Point mutations in a nanobody against an Erysipelotrichaceae acyl carrier protein

The target is an acyl carrier protein from Erysipelotrichaceae.

Target sequence: MIKFWQGESLMNYLEVLDQLVREYAPDHHNLTPETTFEELGMDGIDLVDFMLKVEEKFDIVVPDSKMLDLHSIQDVLDMISESTGQEEKY

Starting nanobody (the binder), numbered sequentially along the chain: QVQLQESGGGLVQAGGSLRLSCAASAAGFSIRYMGWYRQAPGKERAAAAAAGDEGVAAAADSVKGRFTISRDNAKNTVYLQMNSLKPEDTAVYYCAAVLRGRPGTWYWGQGTQVTVSS

A model of the two together, with the target as the first chain:
Amino acid sequence: MIKFWQGESLMNYLEVLDQLVREYAPDHHNLTPETTFEELGMDGIDLVDFMLKVEEKFDIVVPDSKMLDLHSIQDVLDMISESTGQEEKY
Amino acid sequence: QVQLQESGGGLVQAGGSLRLSCAASAAGFSIRYMGWYRQAPGKERAAAAAAGDEGVAAAADSVKGRFTISRDNAKNTVYLQMNSLKPEDTAVYYCAAVLRGRPGTWYWGQGTQVTVSS
């Protein structure tokens, strides 16, 4: 069985997002949480399409209203963490 | 069962217009996103326009100002108004949908051919 989120660290999430972004920005360098979608040259449909693939990959649902508020990779990481119920609480 | 039925494709001269429709039957489920993807010969399928169930609509930069997506949630139907068509718009257009309650599962229509001649 292959687990796409094996490792369970935010760095593993960043690696997955890097792969997904290559479809839209094939020549980007080293994706970081601070990287913005504007820097990647992604238009509004690119962002929606990307986020639908993120929903598929991580098995989450993102509200439409929050789709328009995504500016950077950190915003996506935050959405994934909130939606997957990262259970590293005490 | 989920079924998507596209209609409205065909042959049109450059500068012309077409309107695509896609009706979805998804008994017991809401449809989170409906959209149009297109695949030109020798190319990968790419998003053209999408509409969420809360009113978000987006279109690719290559078609902005020419294509307008609209969605009738009561009929589970999405429309793509295509104006000022160019030969590069020639492709098979696929309707796609994602259901609420089934994240990660994409449903696709059979496709409708749009051919734009010069």

All structures and outcomes described here are model predictions, not experimental results.

The first candidate carries G52S in CDR2, where the binder's glycine only grazes target D64. Scored against the target, it shows essentially no change in predicted affinity. The serine forms a hydrogen bond to D64, but binder E54 loses its backbone hydrogen bonds with the same residue, so the changes may cancel. The starting design remains the reference for comparison.

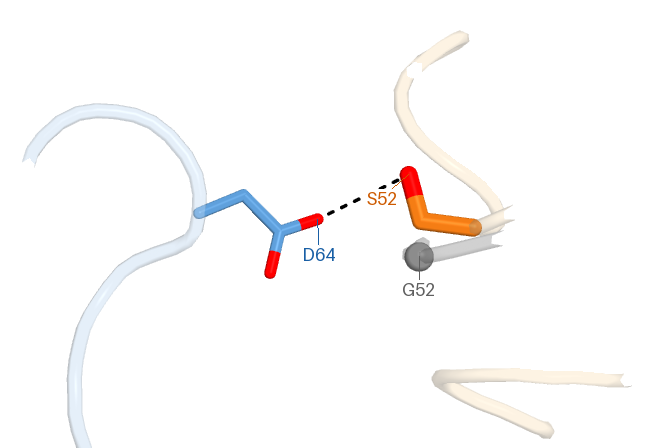
G52S near target D64, with the old side chain in gray, the new one in orange and target residues in blue. These views use one predicted model apiece and draw its polar contacts as dashes; a bond that most other predictions lack is treated as absent in the text.

A50L replaces a CDR2 alanine that makes only marginal contact with target I45 and V48. The variant is predicted to bind more tightly than the reference. Leucine packs against I45, and binder P103 gains contact with target E55. The longer side chain probably fills space over a hydrophobic helix surface that alanine leaves uncovered. A50L is carried into the reference.

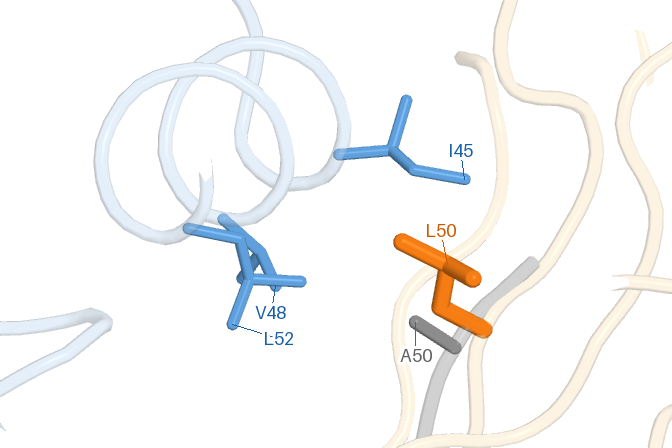
A50L with target I45, V48 and L52.

A59M alters a CDR2 alanine that just brushes target I45. Predicted binding is on par with that of the reference. Methionine makes no more contact than alanine does, suggesting that this position is poorly placed to use extra length. The mutation is not kept.

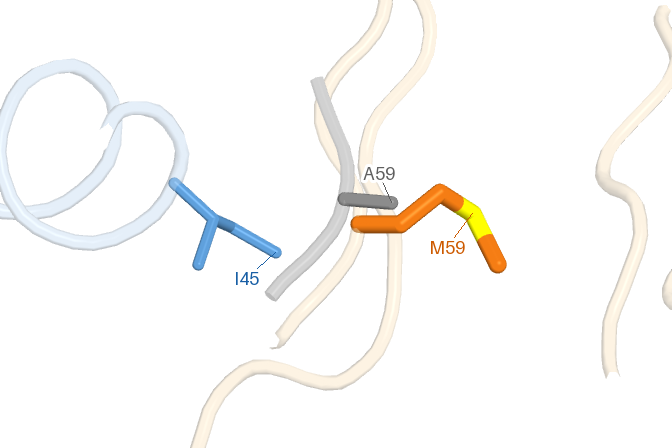
A59M beside target I45.

R32Y replaces a CDR1 arginine that forms salt bridges with target E55 and D64 and a hydrogen bond to the backbone of target V62. The variant is predicted to be a better binder than the reference. Tyrosine retains the V62 bond, hydrogen-bonds to E55 and packs against target L52, E55 and D64, while binder E54 recovers its backbone bonds with D64. Exposed salt bridges often contribute little because water competes for the charges, so a ring offering both packing and a polar tip may be worth more here. R32Y joins the reference.

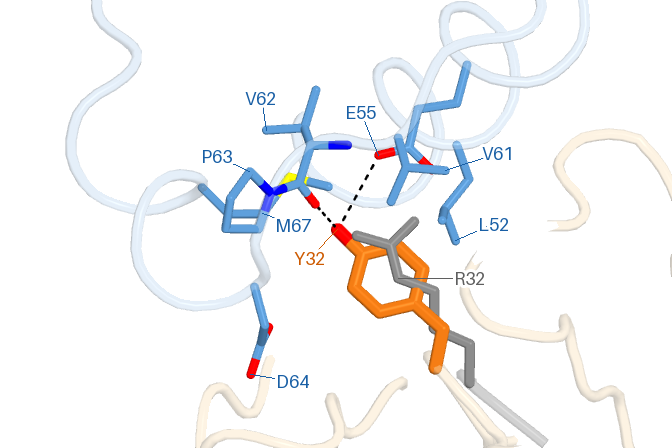
R32Y among target L52, E55, V62 and D64.

Y33F removes the hydroxyl from a CDR1 tyrosine that packs against target V48, L52, D64 and M67 and hydrogen-bonds to D64. All told, the variant is predicted to bind more weakly. Phenylalanine still meets V48 and D64 but loses the hydrogen bond and the contacts with L52 and M67. Binder Y32 also parts from target E55. The hydroxyl may therefore help seat the ring and its neighbor, and Y33 is retained.

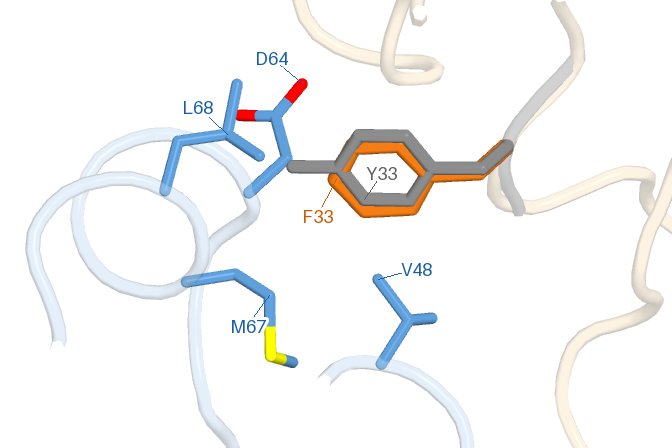
Y33F with target V48, D64, M67 and L68, the old binder overlaid on the new pose.

A58I enlarges a CDR2 alanine that rests against target I45. The result is a predicted gain in affinity. Isoleucine keeps that contact and extends to target G44, whose lack of a side chain allows a close approach. Burying more nonpolar surface at the start of this helix is the likely benefit. A58I becomes part of the reference.

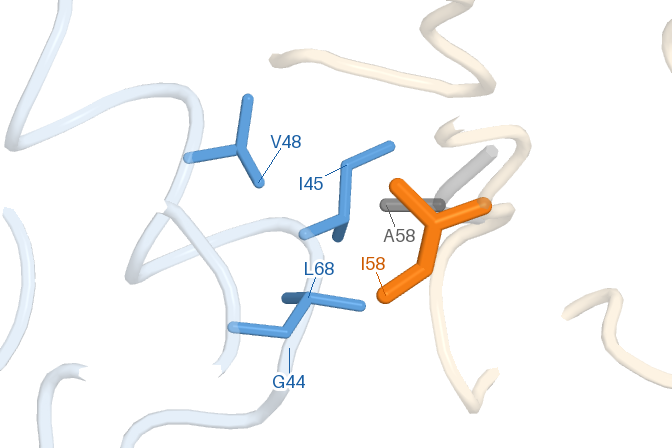
A58I with target G44, I45, V48 and L68.

W106Y changes a CDR3 tryptophan that lies against target L52 and hydrogen-bonds to target E56. The modelled complex is tighter than that of the reference. Tyrosine preserves the L52 packing and bonds instead to target D49, which binder Y37 releases. Binder V98 also reaches L52, and binder R100 bonds to the backbone of target V62. The smaller ring may let CDR3 settle more closely. W106Y is carried forward.

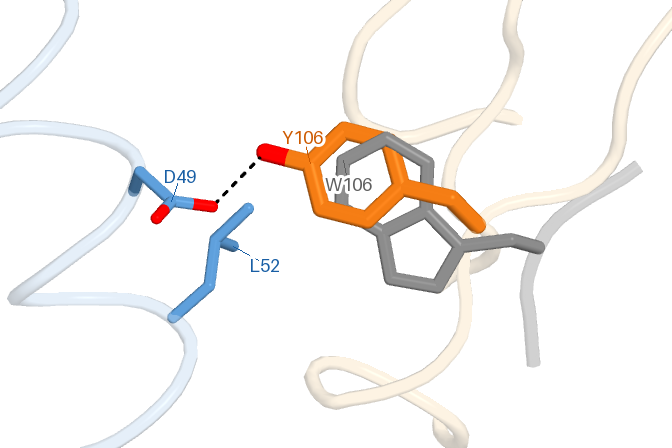
W106Y with target D49 and L52, the old binder overlaid on the new pose.

Y33H substitutes the CDR1 tyrosine that spans target V48, L52, D64 and M67. Predicted binding is far weaker than that of the reference. Histidine keeps a hydrogen bond to D64 and contact with L52, but no longer reaches V48 or M67, and binder Y32 loses its hold on target L52 and E55. The hydrogen bond alone seems insufficient without the larger, more hydrophobic ring. The reference is unchanged.

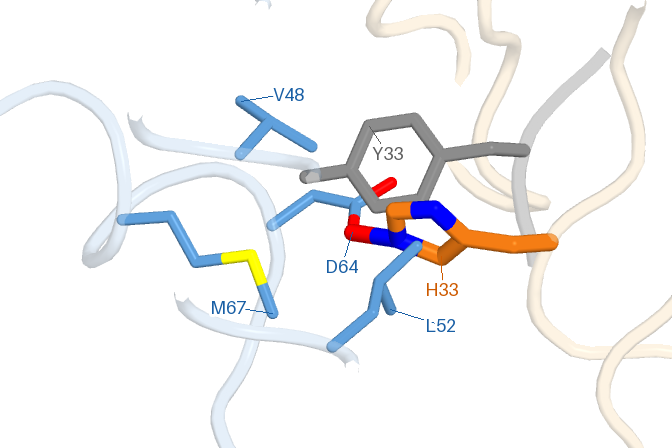
Y33H among target V48, L52, D64 and M67.

G55D replaces a CDR2 glycine whose backbone hydrogen-bonds to target D64. The variant is predicted to be a much worse binder than the reference. The aspartate finds no stable contact, and binder E54 loses its bonds to the backbone of target D64 and S65. Repulsion from D64 could be responsible, as could the loss of a loop shape that favors glycine. G55 stays.

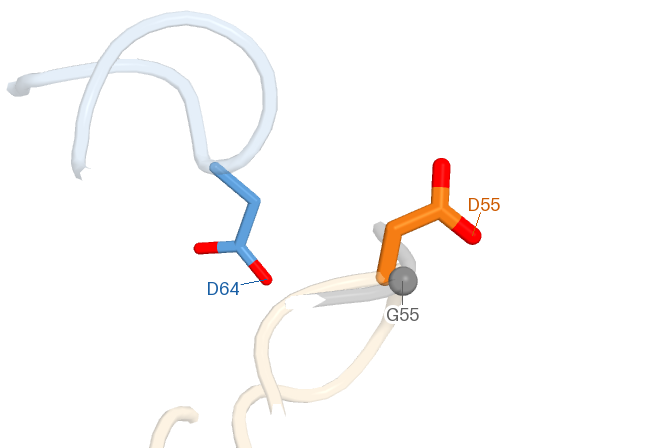
G55D near target D64.

Y33M puts a flexible chain in place of the CDR1 ring that covers target V48, L52 and M67 and bonds to target D64. Overall, the variant is expected to bind far more weakly. Methionine touches only L52, and binder E54 loses contacts with target D64 and S65. Hydrophobic character apparently cannot stand in for the shape and hydroxyl of tyrosine. The mutation is dropped.

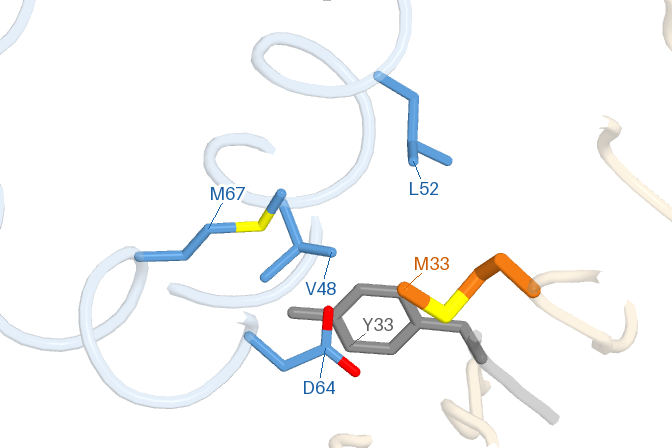
Y33M among target V48, L52, D64 and M67.

L50F changes the CDR2 leucine, which now packs against both target I45 and V48. The candidate shows a predicted loss in affinity. Phenylalanine touches the same residues, so the contacts do not explain the loss, although a rigid, bulkier ring may fit less well. L50 is retained.

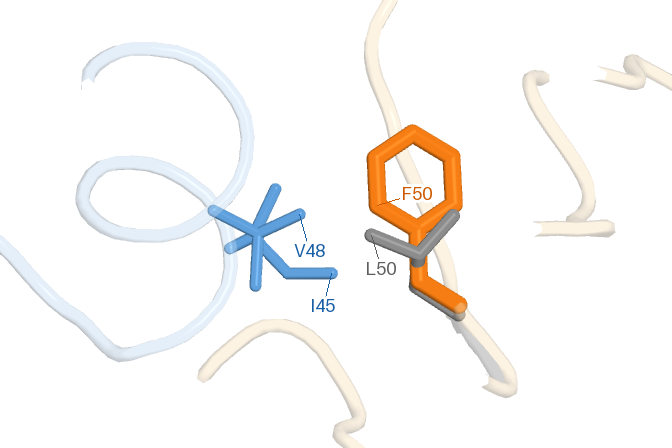
L50F against target I45 and V48.

I58Q replaces the CDR2 isoleucine, which in the current reference contacts target G44, I45 and L68. The variant is predicted to bind less tightly. Glutamine stays against G44 and I45 but loses L68, and binder E54 no longer packs on target S65. A polar amide is probably a poorer match for this nonpolar surface. I58 remains.

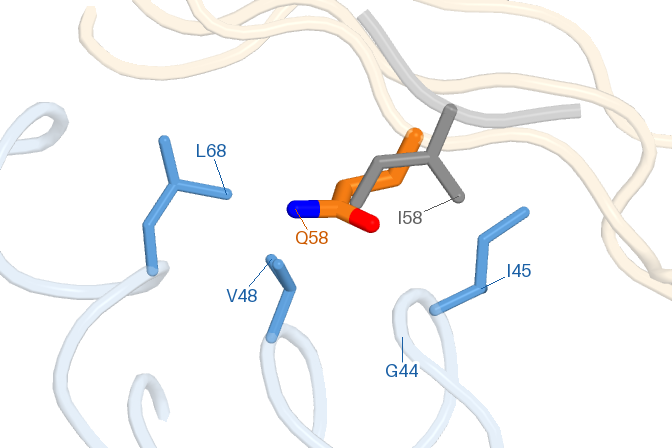
I58Q with target G44, I45, V48 and L68.

L50E introduces a negative charge where the CDR2 leucine covers target I45 and V48. Computed binding is much weaker than that of the reference, and no reliable pose emerges. New contacts therefore cannot be assigned, but burying a carboxylate against hydrophobic residues on an acidic target would plausibly be costly. The reference stands.

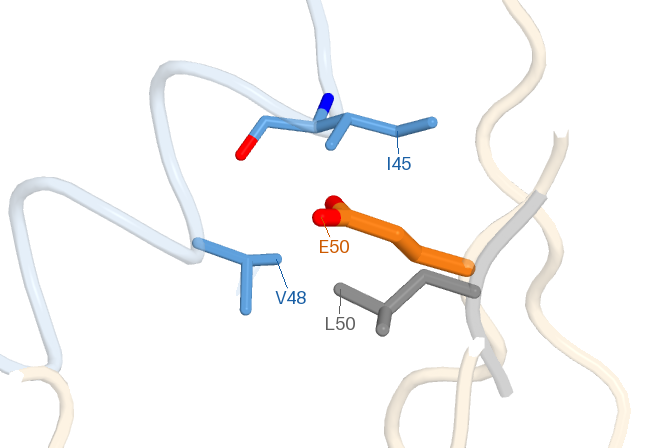
L50E with target I45 and V48, the variant overlaid on the earlier design's pose.

Y33T exchanges the CDR1 tyrosine, which contacts target V48, L52, D64 and M67, for a short hydroxyl-bearing residue. The variant is predicted to be a far poorer binder than the reference. Threonine makes no lasting contact, the pose shifts, and binder Y32 separates from target L52 and E55. A hydroxyl so close to the backbone presumably cannot bridge the distance that tyrosine does. Y33 is kept.

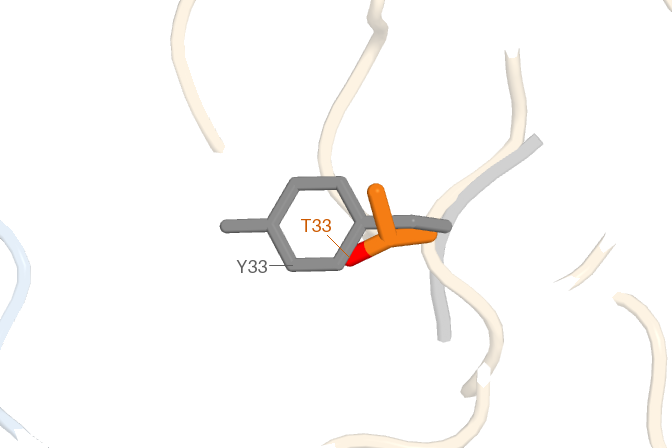
Y33T, with the old binder overlaid on the new pose and no target residue near enough to draw.

L50R places a positive charge at the CDR2 position facing target I45 and V48. On balance, the variant is predicted to bind much more weakly, and its placement on the target is uncertain. The target's acidity evidently offers no rescue, perhaps because the bulky, charged guanidinium group suits this hydrophobic spot poorly. The mutation is not adopted.

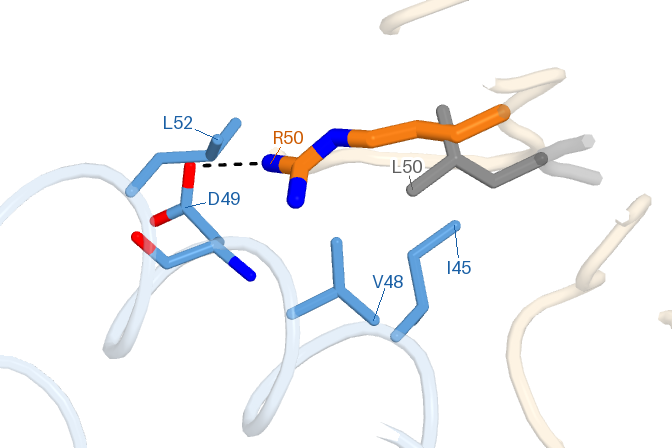
L50R with target I45, V48, D49 and L52.

A59M is tested in the current reference, where the CDR2 alanine still only skims target I45. It produces no appreciable change in predicted affinity. Methionine again remains at the fringe of the interface, consistent with a position that contributes little. A59 is left in place.

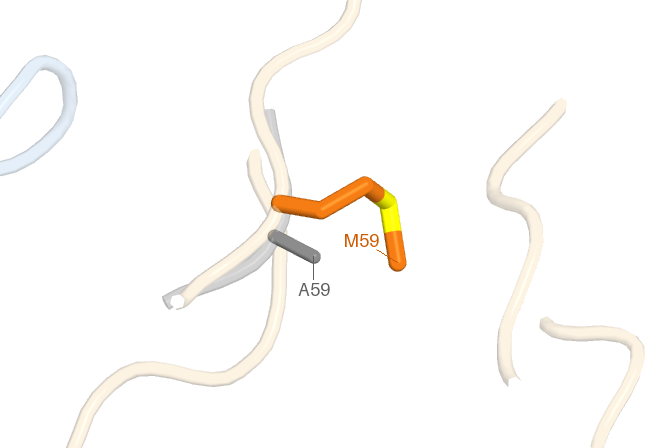
A59M, with no target residue near enough to draw.

L50K substitutes lysine for the CDR2 leucine that sits on target I45 and V48. The complex is predicted to be less tight than that of the reference. Lysine keeps both contacts and adds a salt bridge to target D49. This may explain why it fares better than glutamate or arginine, but its slender chain probably covers the patch less well than branched leucine. L50 stays.

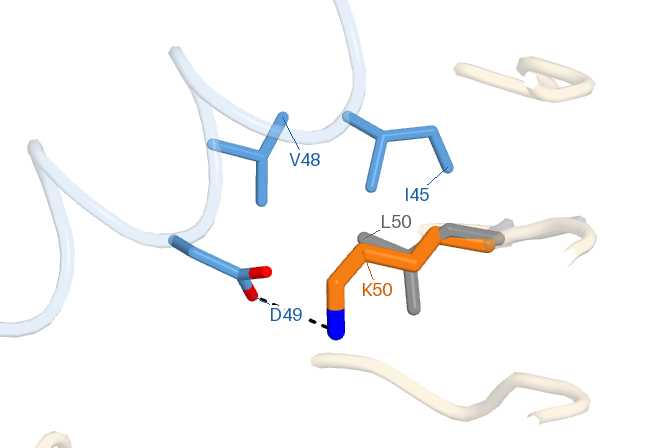
L50K with target I45, V48 and D49.

G52D alters the CDR2 glycine that lightly touches target D64. Predicted binding is far weaker than that of the reference. The aspartate forms no persistent contact, and binder Y32 trades its interactions with target E55 and the V62 backbone for a hydrogen bond to D64. Since serine is tolerated here in the starting design, charge repulsion from D64 is a likelier cause than the mere addition of a side chain. The mutation is discarded.

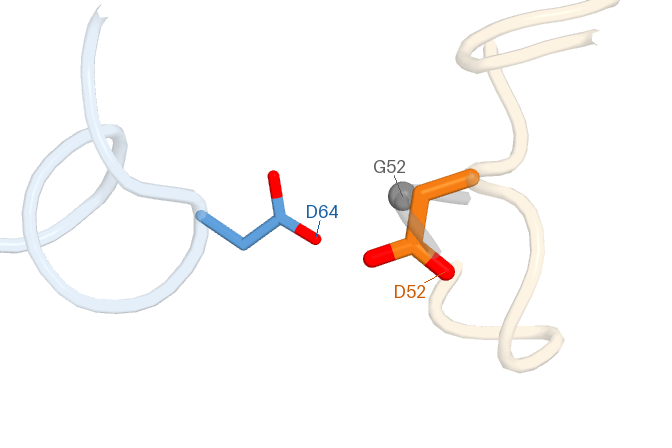
G52D near target D64.

The best design combines R32Y, A50L, A58I and W106Y. It is predicted to bind far better than the starting nanobody, with moderate confidence in the modelled interface.

Final sequence: QVQLQESGGGLVQAGGSLRLSCAASAAGFSIYYMGWYRQAPGKERAAAALAGDEGVAIAADSVKGRFTISRDNAKNTVYLQMNSLKPEDTAVYYCAAVLRGRPGTYYWGQGTQVTVSS

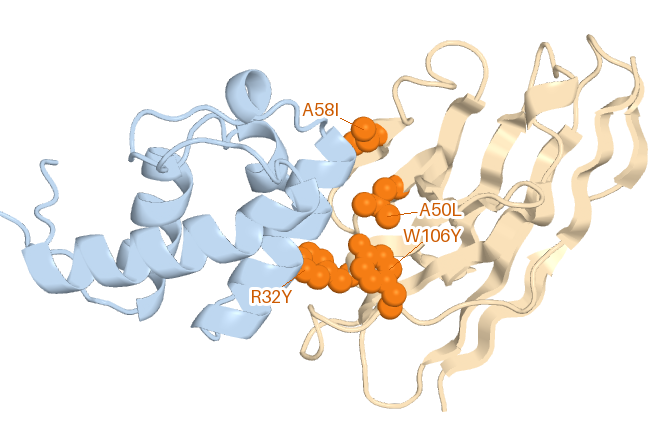
The final complex, with the target in pale blue, the binder in pale orange and side chains that differ from the start as orange spheres.

The predictions favor a binder that covers the target's hydrophobic helical surface while offering neutral hydrogen-bond donors to the surrounding acids. Tyrosine at binder position 33 is central, packing on target V48, L52 and M67 and bonding to target D64, and no replacement tried matches it. Tyrosines at binder positions 32 and 106 likewise pack on target L52 while bonding to target E55 and D49, respectively. Branched aliphatic residues are favored around target I45, with leucine at binder position 50 and isoleucine at 58. The backbone of binder residues 54 to 56 engages target D64, whereas position 59 appears indifferent to the choice of alanine or methionine.

The predictions argue against aspartate at binder positions 52 and 55, either charge or a phenyl ring at 50, and a polar amide at 58. On this acidic target, they favor well-fitted packing over salt bridges at the positions where both are tested.